# Mutating a nanobody against a STAS domain protein

The target is a STAS domain protein from Planctomycetota, possibly one domain of a longer chain.

Target sequence: MVTTTTQGAVAVLAVDAPLNAESSDALRSAVEALPRIGRPQLVIDLSGVPLIDSAGCEALLDVRDSVCDIGGACCLAGVAPLCRDILWAAGLDEGFDVFQGTKEAVASYAR

Starting nanobody: QVQLQESGGGLVQPGGSLRLSCAASGTISSILIMGWYRQAPGKERELVASIIKGDRTRYAESVEGRFTISRDNVKNTLYLQMNSLKPEDTAMYYCRDLLRDSWGQGTQVTVSS

The predicted pose of the binder on its target:
């Protein structure tokens, strides 16, 4: 459902399910479990997510805010067309940098 | 299970107006996110207007100020009021529950000079 990997200093959280209340709790728990080493650099990989509901939108904002509050950064990768439209309709599109895939998203932190 | 059917398209001159309707077979107020998409010939479908539960609306920049999305929960109908129509608005228009994975037949809007 939520898989955590690390690429250098970047944490990649991959969601492999619809982003709803259950998977959102898993996502929040995965973020809370990350090592508190420096400023977190986070990629949320949505390539396995076919659908995002209102709970999912709230979770994305919560994670971004929690990471940014401690000086880190958070971006999205692999957003499918339907999820892109949902994020736009919900007004979240302007709150995240979005990358085609995790490779590009991780590379953004090397600058 | 809400089924949606578009109507109200037609041929109109530039500067004209049309109102599209989207009749729902079930309770429209239970739908979290609804929207109007359009697809011009040779182009991908694009979301041009959306309305969420609680009646917050959003518009693509290309139609903002000219199009108005609304819904009537008593009549179970979603509307798109299109004013100041331009030839580039020519497209097949679809209403959609964004959380569903199917498309209806749509309604054709043609703006000819």

The site is a largely helical surface where the target's nonpolar L82, I86, W88 and A89 sit among acidic D85, D93 and E94. Nanobody numbering is sequential. All structures are computed, and each effect comes from comparing predicted interfaces, not from measurement. Every step mutates the template, the best design so far.

Step 1. Y59D + L98I + L99I alters CDR2's Y59, which grazes target W88, and two CDR3 leucines: L98 against target D85 and I86, and L99 against I86. Introduced into the binder, they compromise predicted affinity. I99 adds target L51 and binder R96 gains a salt bridge to D85, but I98 only skims its partners. Branching near the backbone may loosen packing at 98.

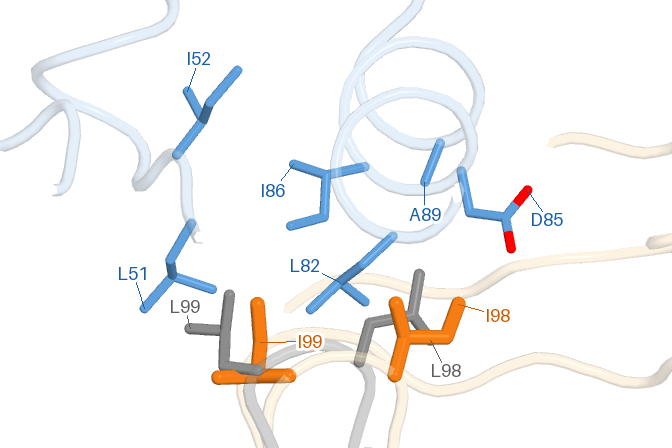
L98I and L99I near target L51, D85 and I86, with old side chains gray, new ones orange and target residues blue. Dashes in these pictures mark polar contacts in a single prediction; the text follows the consensus of the predictions, so the two can differ.

Step 2. L32R + S50T + R58P changes CDR1's L32, which brushes target S54, and CDR2's S50, which rests on A89. R58 lies against target W88, hydrogen-bonds to its backbone and forms salt bridges with D93 and E94. The mutations are predicted to strongly disfavor binding. No reliable pose emerges. Proline cannot supply arginine's polar bonds, a plausible contributor.

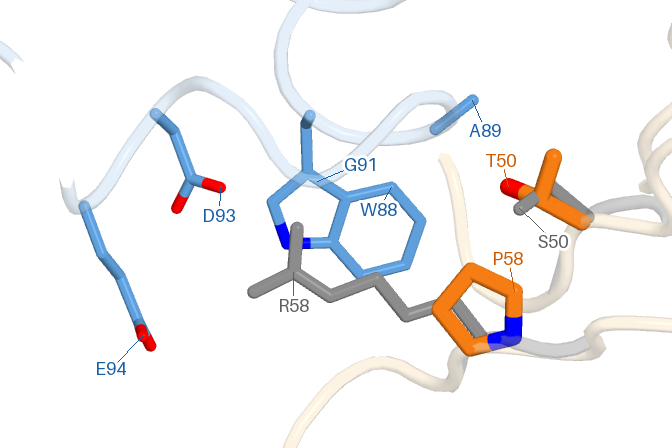
S50T and R58P overlaid on the template's pose, near target W88, A89 and D93.

Step 3. L32N + R96Y replaces residues that lightly touch target S54 and L82, respectively. Carrying them, the modelled complex appears far less stable than the template. The nanobody has no dependable placement, which such faint original contacts do not explain.

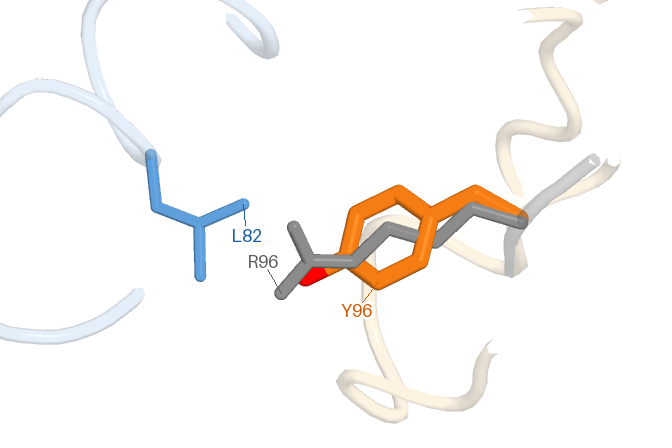
R96Y beside target L82.

Step 4. R58H + L99F replaces the arginine engaging target W88, D93 and E94 and the leucine against I86. Predicted affinity is compromised, and the pose is uncertain. Histidine is shorter and mostly uncharged, so it probably cannot sustain the salt bridges, though the rigid phenylalanine may also contribute.

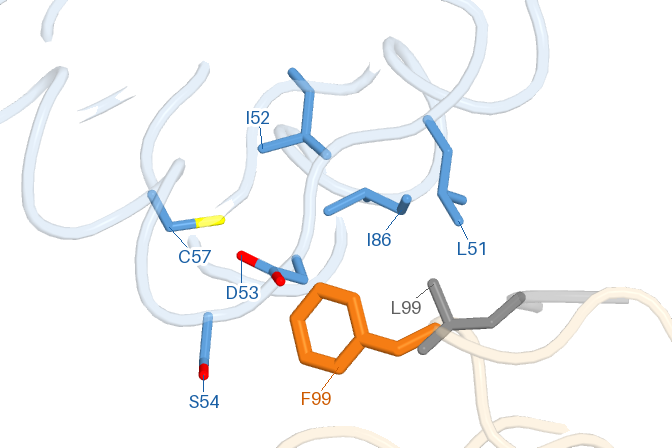
L99F near target D53, S54 and I86.

Step 5. L32P + L99M again changes the residues at target S54 and I86. The pair is predicted to favor binding and becomes the template. P32 still only brushes S54, while M99 spans target D53 and I86, and binder I33 settles against A89 and A90. Flexible methionine may fit better, or proline may position neighboring I33.

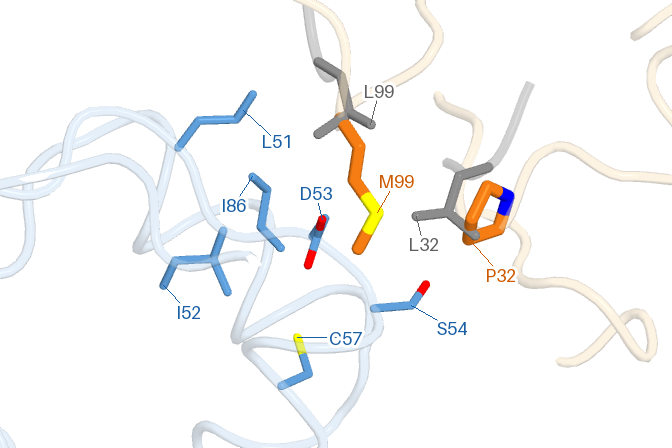
L32P and L99M with target D53, S54 and I86.

Step 6. D55G + R58K + Y59F changes three CDR2 residues: D55 has no lasting contact, R58 engages target W88, D93 and E94, and Y59 grazes W88. The modelled complex appears more stable, so all three are carried forward. K58 keeps the W88 and D93 interactions, loses E94 and takes over A89 from binder S50. Binder R56 now hydrogen-bonds to the A90 backbone, and R96 meets L82. Removing D55's charge near an acidic surface may help, but no mutation is isolated.

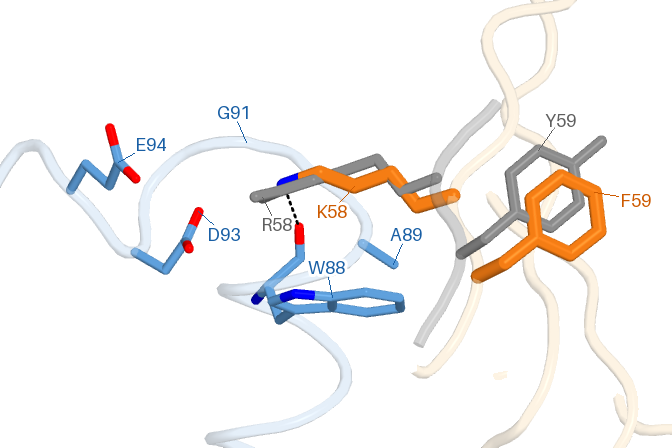
R58K and Y59F near target W88, A89, D93 and E94.

Step 7. R56W replaces the arginine that hydrogen-bonds to the backbone of target A89 and A90. Predicted affinity is severely compromised. W56 finds no steady partner, although binder S50 regains A89. Arginine's long reach and multiple hydrogen-bond donors probably suit these backbone carbonyls.

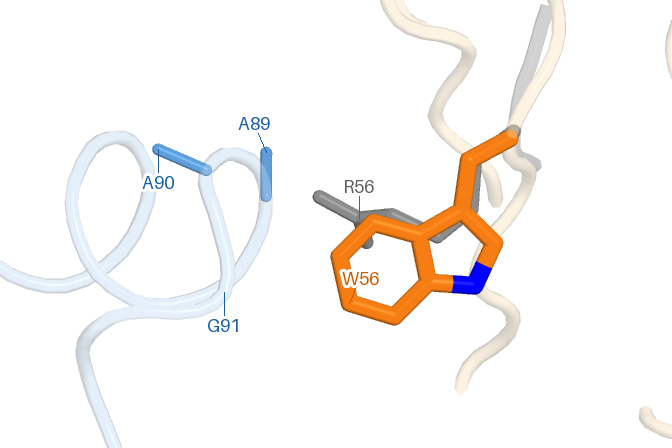
R56W near target A89, A90 and G91.

Step 8. S29A changes a CDR1 residue with no persistent target contact. It has a neutral influence on predicted binding and is not kept. Alanine also stays clear of the target, which likely explains the indifference.

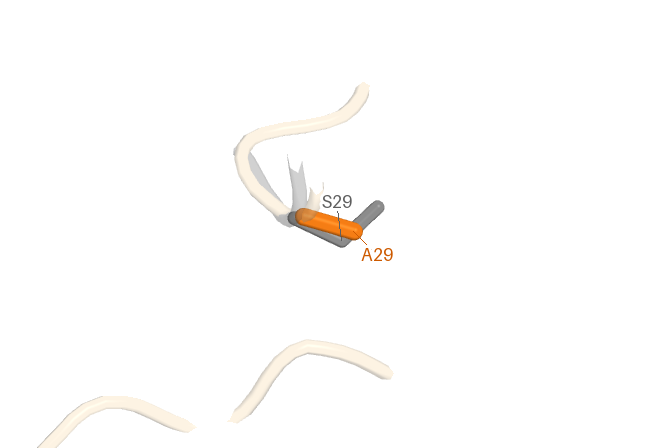
S29A, with no target residue close enough to draw.

Step 9. R56V + F59L + L98I alters the residues that bond to the target's A89 and A90 backbone, graze W88 and lie against I86. The modelled complex appears far less stable. V56 loses the hydrogen bonds, I98 only skims L82 and I86, and nearby packing rearranges. Given step 7, losing R56 is a likely cause.

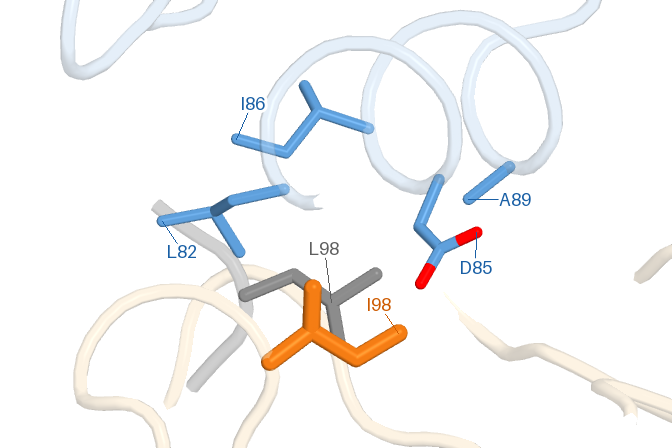
L98I near target L82, D85 and I86.

Step 10. R96S shortens a CDR3 residue lying against target L82. Predicted affinity improves, and this becomes the template. S96 makes no steady contact, but binder D101 now meets L82. Removing bulk may let CDR3 settle, a reading consistent with step 3's bulky tyrosine.

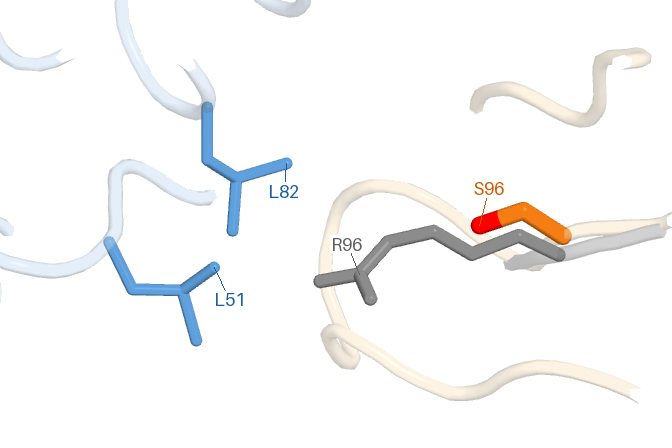
R96S near target L51 and L82.

Step 11. R56H + L98Q + D101N changes the residues bonding to the target's A90 backbone, covering D85 and I86, and touching L82. Together they are predicted to strongly disfavor binding, leaving no trustworthy pose. Histidine may fall short of A90, and polar glutamine probably suits I86 poorly.

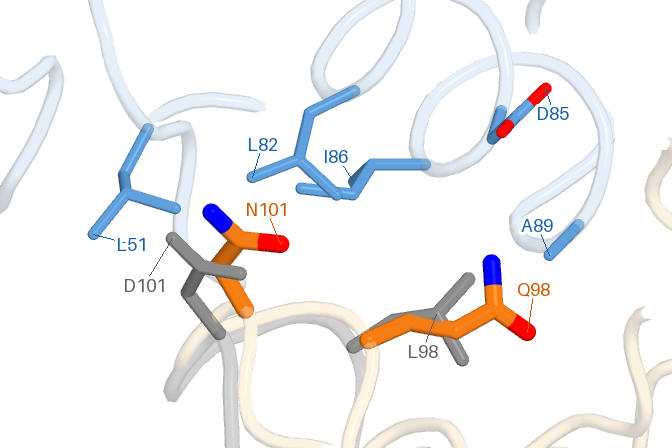
L98Q and D101N near target L82, D85 and I86.

Step 12. S50Y + M99A enlarges a serine that grazes target W88 and A89, and trims the methionine against D53, S54 and I86. The modelled complex appears far less stable, and its arrangement is uncertain. Tyrosine may crowd the interface while alanine leaves a gap.

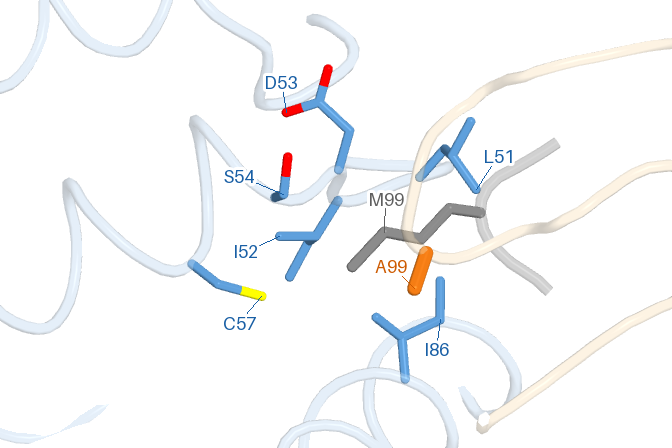
M99A near target D53, S54 and I86.

Step 13. I52L + R56K + M99Y changes CDR2's I52, which brushes target A89, along with the arginine at A90 and the methionine at D53, S54 and I86. Predicted affinity falls sharply. Y99 adds target I52 and C57, but K56 loses the backbone bond and binder L98 loses D85. Broader contact does not ensure a better design, and even lysine seems unable to replace R56.

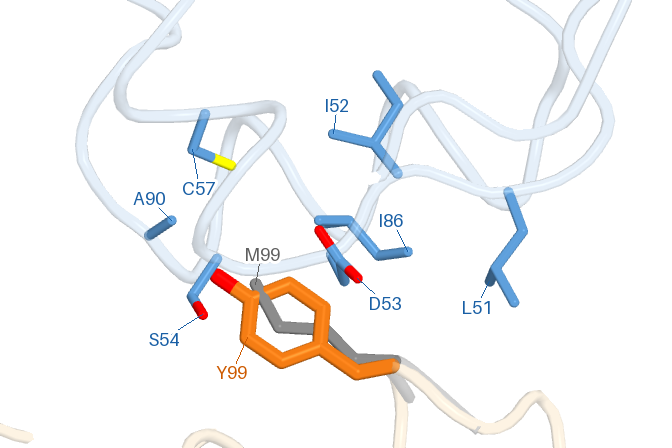
M99Y among target I52, D53, S54, C57 and I86.

Step 14. S50Y alone enlarges the serine beside target W88 and A89. It is predicted to strongly disfavor binding. The pose shifts: Y50 meets target L82 and hydrogen-bonds to D85, while binder Y37 loses its D85 hydrogen bond and I33 leaves A89 and A90. The ring apparently cannot fit the original arrangement, which could also account for step 12.

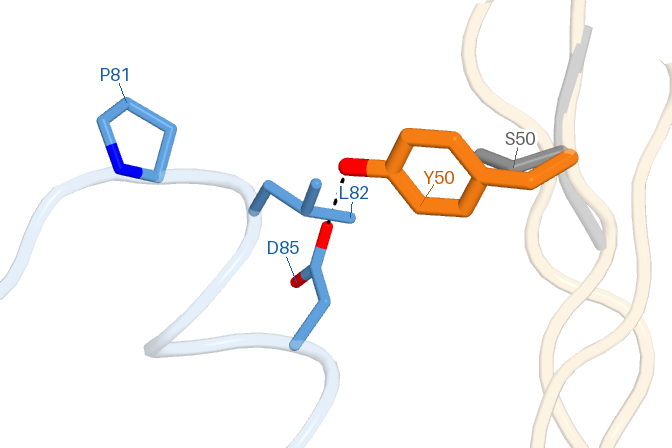
S50Y near target P81, L82 and D85, with the template overlaid on the variant's pose.

Step 15. I52D puts a charge at the binder position that brushes target A89. The modelled complex appears about as stable as the template, which is retained. D52 makes no lasting contact, suggesting that this position contributes little.

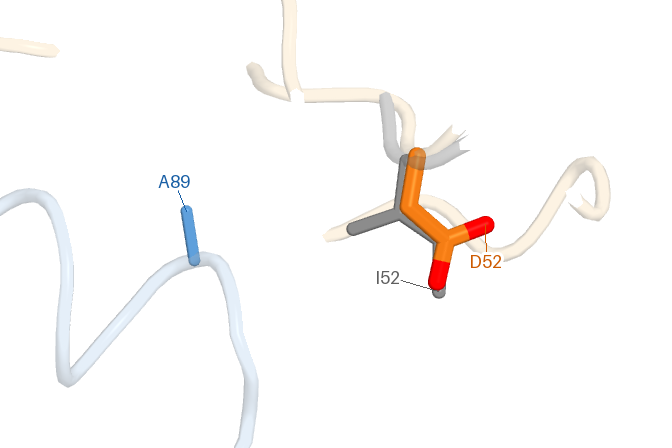
I52D beside target A89.

Step 16. I33F + S50W enlarges CDR1's isoleucine, seated against target I86, A89 and A90, and the serine beside W88 and A89. Predicted affinity is severely compromised, with no credible pose. Tryptophan probably crowds position 50 as tyrosine does, so F33's own effect is unknown.

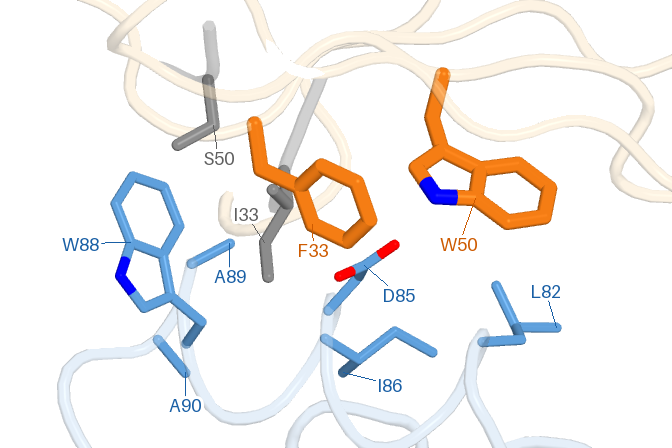
I33F and S50W near target I86, W88, A89 and A90.

Step 17. I33V + L98Y + D101S changes the contacts with target I86, A89 and A90, with D85 and I86, and with L82, respectively. The set is predicted to strongly disfavor binding, and the nanobody cannot be reliably placed. Valine may underfill its space while tyrosine overfills leucine's.

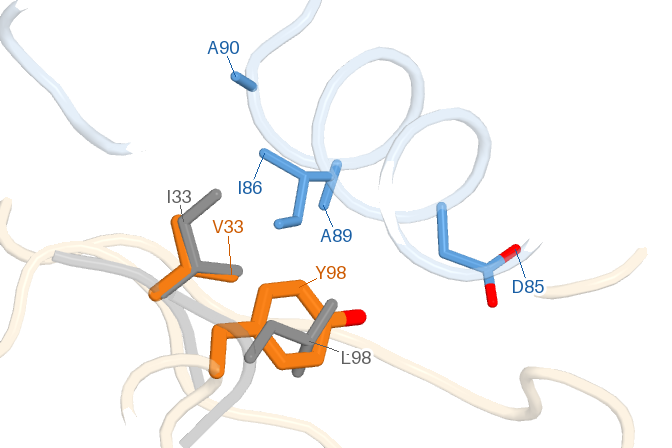
I33V and L98Y overlaid on the template's pose, near target D85, I86, A89 and A90.

The best design is that of step 10, carrying L32P + D55G + R58K + Y59F + R96S + L99M. Its interface is confidently modelled, and its predicted binding is far better than the starting nanobody's.

Final nanobody: QVQLQESGGGLVQPGGSLRLSCAASGTISSIPIMGWYRQAPGKERELVASIIKGGRTKFAESVEGRFTISRDNVKNTLYLQMNSLKPEDTAMYYCSDLMRDSWGQGTQVTVSS

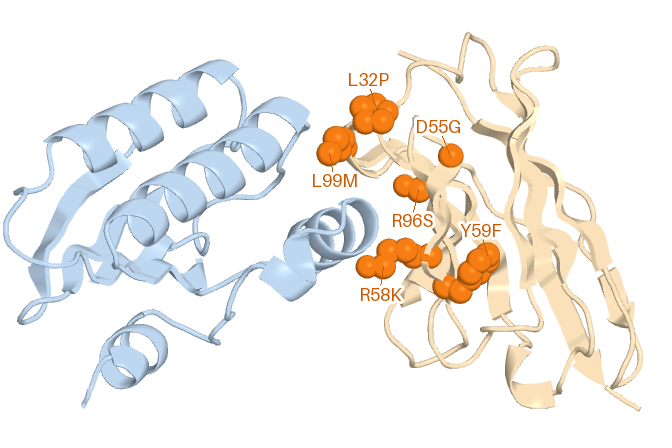
The final complex, with the target pale blue, the binder pale orange and mutated side chains as orange spheres.

Against this target, the predictions favor nonaromatic, hydrophobic side chains around its I86: binder I33, which also covers A89 and A90, L98, which also meets D85, and M99, which reaches D53 and S54. These preferences rest on combined mutations and remain tentative. The binder's framework residues Y37, hydrogen-bonded to D85, and L47, against D85 and W88, support the interface but are never varied.

In CDR2, the predictions favor arginine at 56 to bond to the target's A90 backbone, and a long positive side chain at 58 to engage W88 and D93. They favor small serines at binder positions 50 and 96, with D101 against target L82, while 29 and 52 appear tolerant. The clearest changes to avoid are replacing R56 and putting an aromatic ring at 50.